Refining a minibinder against a HIT domain-containing protein

The starting design was a helical minibinder of 76 residues that had no reliably predicted position on its target, a HIT domain-containing protein from Pseudomonadota. Nothing was measured in a lab: the structures were computed, and each effect was judged from the modelled interface.

Target sequence: MFQLHHKLAEDTWPVLDLKLCKVLLMKNAHYPWLILVPMRENCRDLFDVPASEHALLWQEIRHVHEALKVFTNAEKMNVGALGNMVPQLHIHIIARHSGDAAWPAPVWGGPAKMYDEQGAETLIQQLKQVLKTEDKLDIPSNLA

Starting binder sequence: MSLTEEDEELIDEIFDVMDEIAETGDAKEVLEKYDIEKLLEFAEEMREMFEEFSDEEQEELSMMFIAYEMIQSLRQ

Each variant was made from the current lead, meaning the best design so far, and compared with it. All mutations were in the binder.

The first variant changed M to S at position 70 and L to F at position 74, both in helix 4, and its predicted affinity decreased. One hydrophobic side chain became small and polar, and the other became aromatic. Neither design could be placed with confidence, so contacts could not explain the loss.

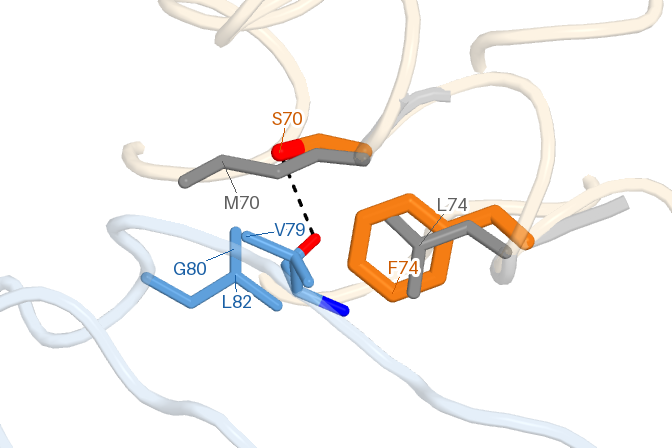
M to S at 70 and L to F at 74 near target V79, G80 and L82, with the old binder laid onto the new pose, old side chains gray, new ones orange and target residues blue. The close-ups each come from a single predicted structure, whose polar contacts are dashed; only those that persist from model to model count as bonds in the text.

With E to Q at position 59, the target was predicted to be held about equally tightly. This removed a negative charge from helix 4 while preserving the side chain's shape. The binder's placement remained uncertain, and the mutation was not kept.

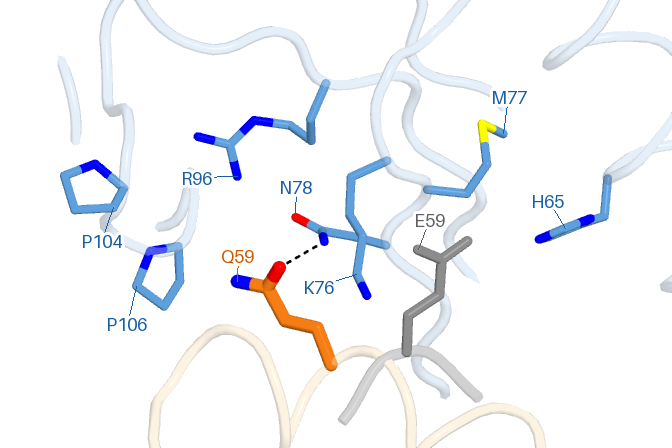
E to Q at 59, with target residues including K76, N78 and P106.

The variant with F to M at position 15 and E to P at position 59 was predicted to bind about the same. Helix 1 lost an aromatic ring and helix 4 gained a proline, which often disrupts helices. Without a dependable pose, the tie said little about either position.

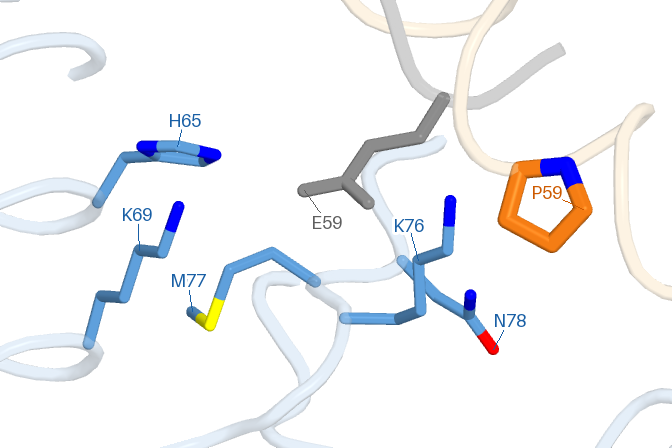
E to P at 59, with target residues including H65, K76 and N78.

With F to K at position 15, A to L at position 22, E to R at position 59 and I to F at position 66 introduced, modelled affinity fell. Helices 1 and 4 each gained a positive charge and a larger hydrophobic group. There were no trustworthy contacts to show which mattered.

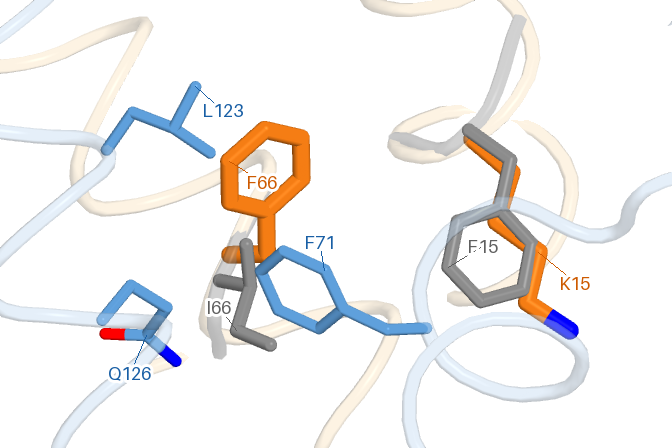
I to F at 66 and F to K at 15, with target F71, L123 and Q126 and the old binder laid onto the new pose.

Following A to V at position 67 and S to R at position 73, computed affinity decreased relative to the current lead. Both helix 4 side chains grew, and valine suits helices less well than alanine, but the binding geometry was still unresolved and the cause unclear.

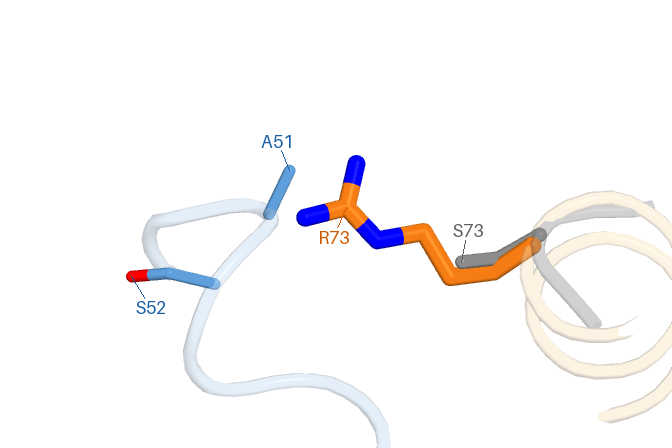
S to R at 73 near target A51 and S52, with the old binder laid onto the new pose.

Changing E to K at position 23 in helix 1, together with D to N at position 55, I to V at position 66 and A to Y at position 67 in helix 4, lowered predicted affinity. Again no settled pose offered an explanation, and the starting design remained the current lead.

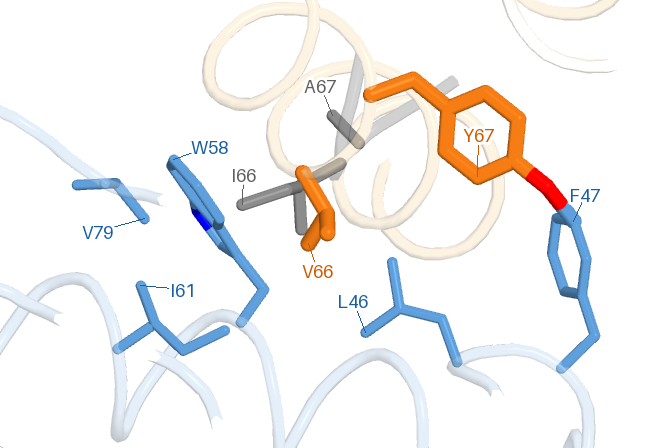
I to V at 66 and A to Y at 67, with target residues including L46, W58 and V79.

With M to Y at position 63, the target was predicted to be held more tightly. The binder now had a well-defined position. Its new tyrosine in helix 4 lay against target W58, H65 and V79 and hydrogen-bonded to target R62 and H65, while its backbone formed a hydrogen bond with that of target V79. Tyrosine combines a broad ring with a polar hydroxyl, both absent from methionine, which probably suited this partly hydrophobic, partly polar site. The variant became the current lead.

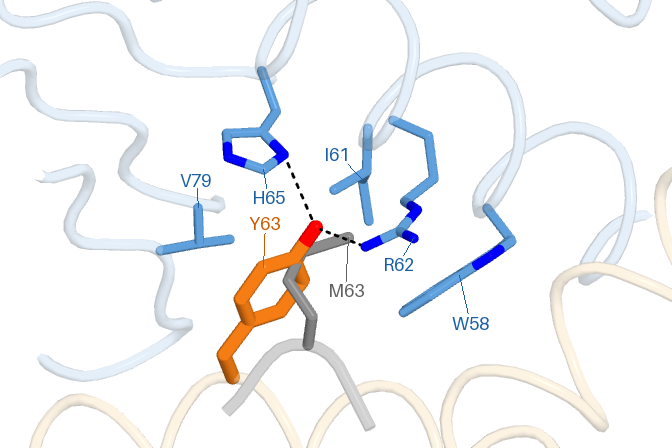
M to Y at 63, with target W58, I61, R62, H65 and V79.

The variant with L to H at position 74 was predicted to bind worse. The leucine in helix 4 had rested against target A51 and H54, whereas the histidine variant could not be placed reliably. A more polar ring may have been a poor substitute in that hydrophobic contact.

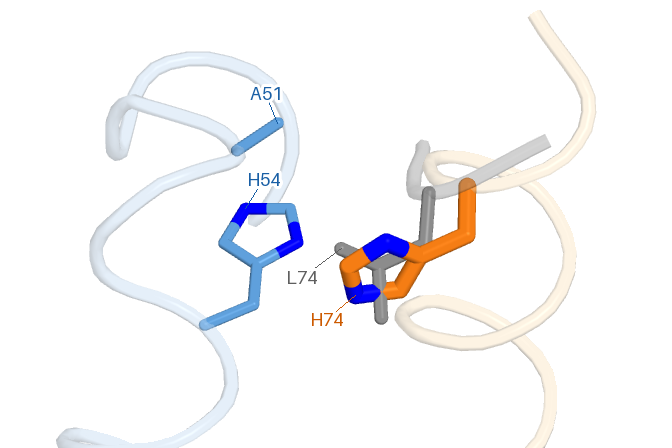
L to H at 74, with target A51 and H54.

With M to F at position 18 and E to D at position 69 introduced, modelled affinity fell sharply. Binder M18 in helix 1 had touched target W58, and binder E69 in helix 4 had touched target L46; afterwards the pose was uncertain. A rigid ring might have crowded the tryptophan, or the shorter aspartate might have fallen short of the leucine.

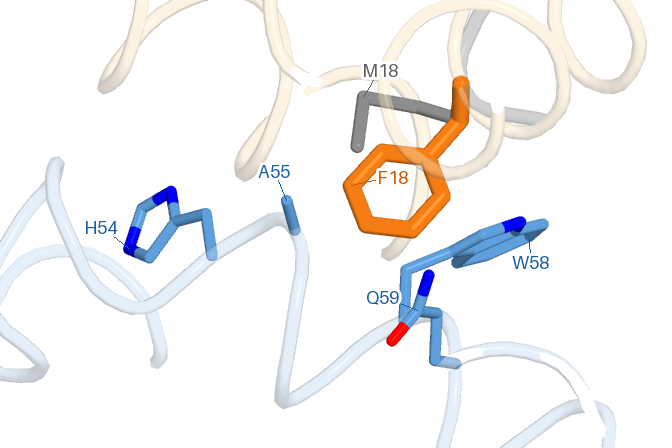
M to F at 18 near target H54, A55, W58 and Q59, with the variant laid onto the earlier design's pose.

Following R to K at position 47 and S to N at position 62, computed affinity increased greatly over the current lead. Binder position 47 in helix 3 made no consistent target contact with either residue, and position 62 in helix 4 lay against target L82 both before and after. Binder E59 even lost a hydrogen bond to target N78. The contacts therefore did not explain the gain, and neither mutation could be credited alone. Both were carried forward.

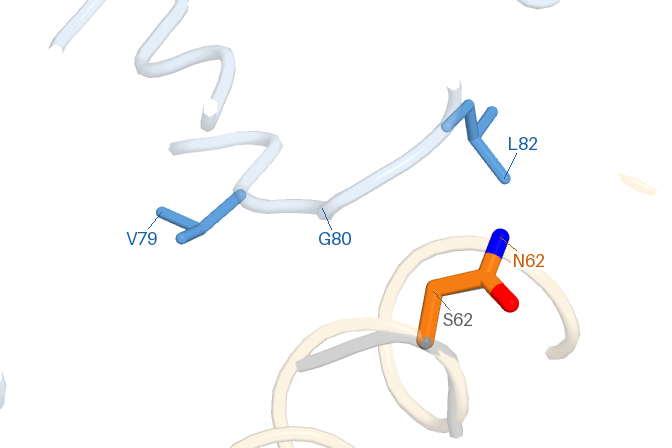
S to N at 62, with target V79, G80 and L82.

Changing F to K at position 15, Y to M at position 63, A to S at position 67 and S to L at position 73 greatly decreased predicted affinity. Binder F15, Y63 and A67 had all pressed against target W58, while binder S73 met target F47. The variant had no dependable pose. Removing the tyrosine and putting polar groups beside the tryptophan plausibly undid a hydrophobic cluster, although the individual effects could not be separated.

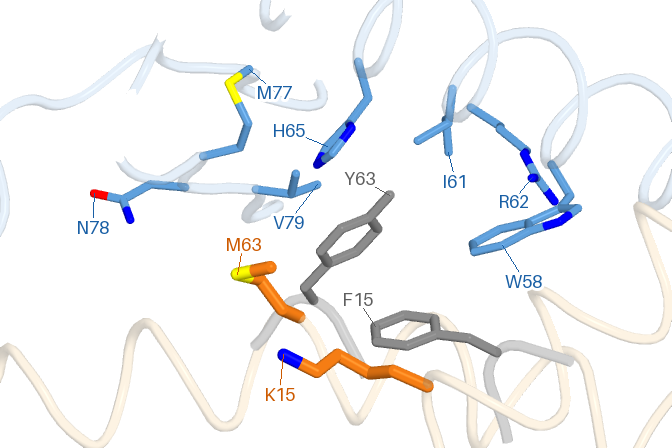
Y to M at 63 and F to K at 15, with target residues including W58, R62, H65 and V79.

With M to R at position 18 and E to V at position 59, the target was predicted to be held far more weakly. Binder M18 had contacted target W58 and binder E59 had contacted target N78, but the new placement was unclear. Arginine may have brought charge into the hydrophobic cluster, while valine offered nothing polar to the asparagine.

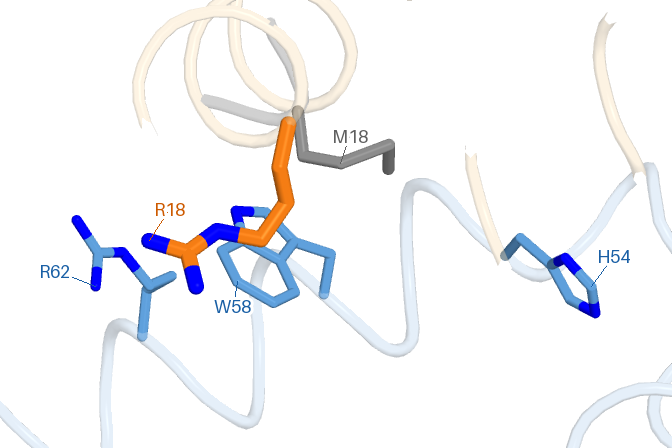
M to R at 18 near target H54, W58 and R62, with the variant laid onto the earlier design's pose.

The variant with F to Y at position 50 was predicted to bind about the same. Neither ring at this helix 3 position engaged the target consistently, so the added hydroxyl presumably had little to contribute. It was not kept.

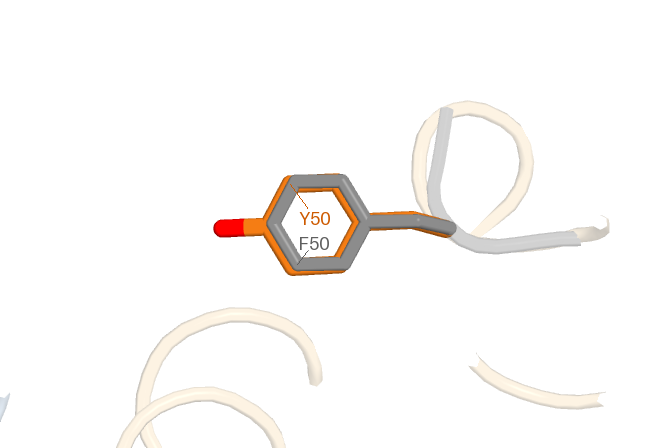
F to Y at 50, with no target residue close enough to be drawn.

With D to N at position 19, E to S at position 56, Y to W at position 63 and S to T at position 73 introduced, modelled affinity fell steeply. Binder D19 in helix 1 had hydrogen-bonded to target W58 and formed a salt bridge with target R62, and binder E56 in helix 4 had paired with target K76. Neutral replacements could not keep those salt bridges. Tryptophan was also bulkier than the tyrosine and lacked its hydroxyl, while threonine added a methyl where serine had met target F47. Any of these could have contributed to the loss of a defined pose.

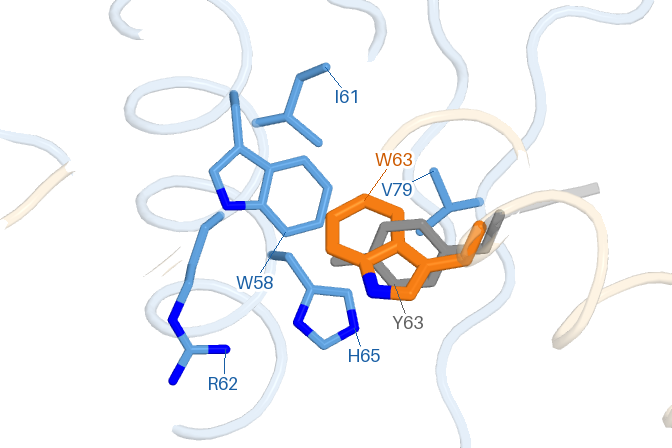
Y to W at 63, with target W58, I61, R62, H65 and V79.

Following E to Q at position 59 and E to D at position 60, both in helix 4, computed affinity increased over the current lead. Binder Q59 kept the contact with target N78 and added one with target P106. Binder D60 formed a salt bridge with target K76, where the longer glutamate had made no lasting contact, although binder E56 stopped packing against that lysine. The new contacts plausibly outweighed this loss. The earlier tie for glutamine alone came in a binder without a settled pose, so it could not assign the credit here. Both mutations were kept.

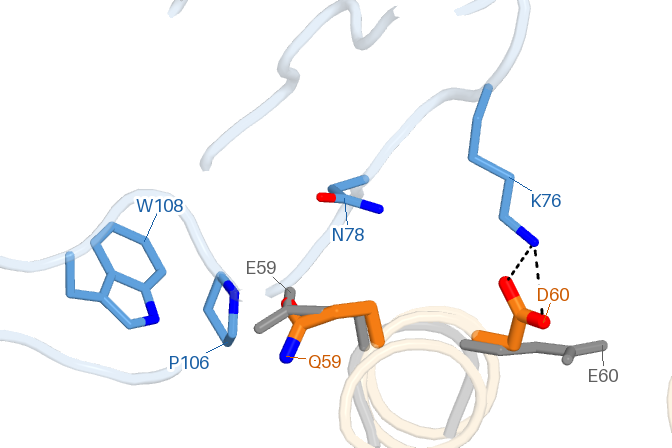
E to Q at 59 and E to D at 60, with target K76, N78, P106 and W108.

Changing E to A at position 41 in helix 3, along with M to L at position 70, Q to K at position 72 and R to A at position 75 in helix 4, increased predicted affinity. Binder L70 kept methionine's contacts with target H54 and W58 but touched target L46 instead of L57. Binder positions 41 and 75 had no persistent target contact before or after, and position 72 lost a glancing one with target F47. Elsewhere, binder I66 gained contact with target V79, and binder S73 stopped resting on target F47. The branched leucine may have reseated the helix, though it was never tested alone. All four mutations entered the current lead.

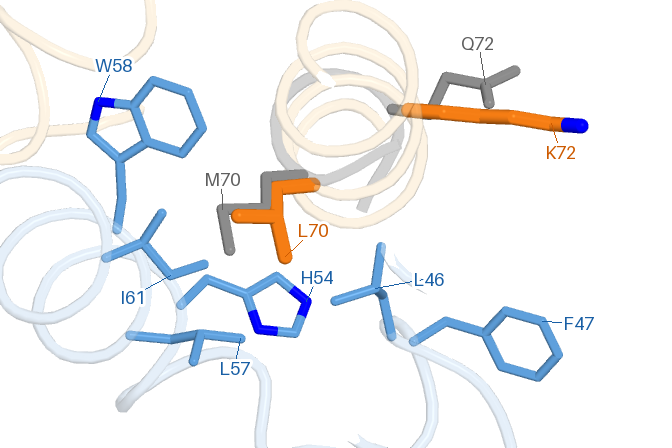
M to L at 70 and Q to K at 72, with target residues including L46, F47, H54 and W58.

With I to L at position 66, the target was predicted to be held about as tightly as before. Leucine in helix 4 kept isoleucine's contacts with target L46, V79 and G80 but lost those with W58 and A81. Similar hydrophobic bulk apparently sufficed, and the current lead retained isoleucine.

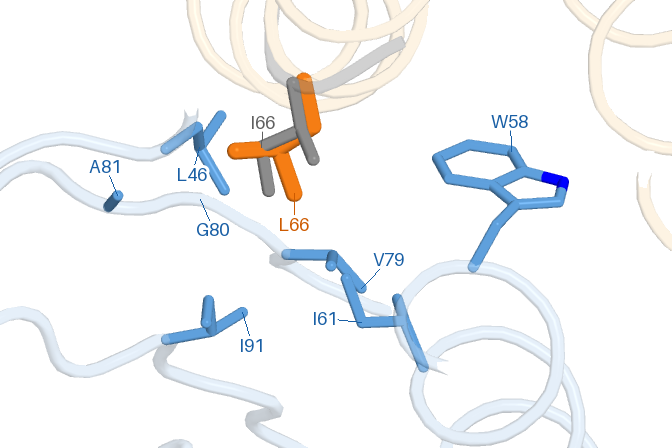
I to L at 66, with target residues including L46, W58, V79, G80 and A81.

The variant with D to K at position 19 and L to K at position 70 was predicted to bind far worse. It could no longer be placed confidently. One lysine reversed the charge that had paired with target R62, and the other put a charge where leucine had nestled among target L46, H54 and W58. Repulsion, the cost of burying a charge, or both were likely responsible.

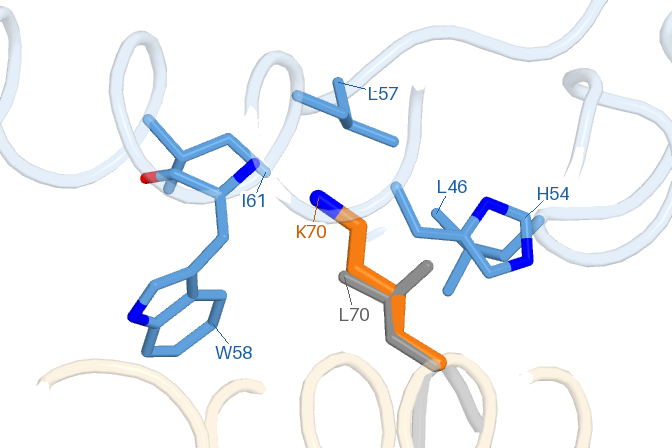
L to K at 70 near target L46, H54 and W58, with the variant laid onto the earlier design's pose.

The best design overall carried A41, K47, Q59, D60, N62, Y63, L70, K72 and A75 as its mutations. It had a confidently modelled interface and was predicted to bind far better than the starting design.

Final binder sequence: MSLTEEDEELIDEIFDVMDEIAETGDAKEVLEKYDIEKLLAFAEEMKEMFEEFSDEEQQDLNYMFIAYELIKSLAQ

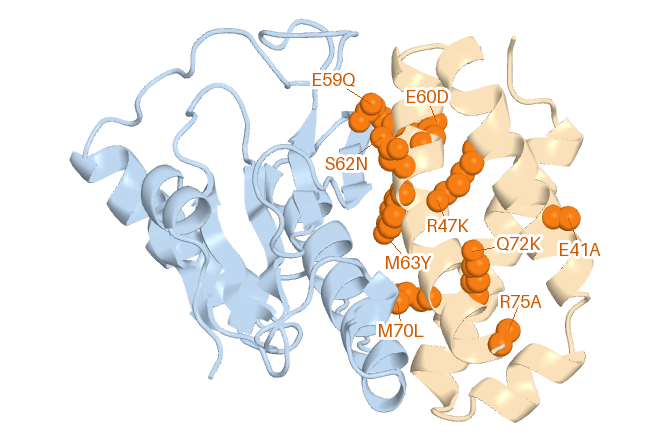
The whole final complex, with the target pale blue, the binder pale orange and side chains that differ from the start as orange spheres.

For this target, the predictions favored an interface built from binder helices 1 and 4 around target W58. The clearest preference was tyrosine at binder position 63, offering a ring for packing and hydrogen bonds to target R62 and H65. Binder F15, M18, I66, A67 and L70 completed the hydrophobic surround of the tryptophan, with leucine about as good at position 66, and binder L74 extended the contact to target A51 and H54.

Around that core, the favored design placed an acid at binder position 19 for target R62, acids at positions 56 and 60 for target K76, and glutamine at position 59 against target N78 and P106. Binder K47 and N62 were strongly favored as a pair, for reasons the contacts did not reveal. The predictions argued against histidine at position 74. They also argued against replacing binder Y63 or M18, removing the acids at positions 19 and 56, or putting positive charge at positions 15, 18 or 70, though those warnings came from variants with several mutations at once.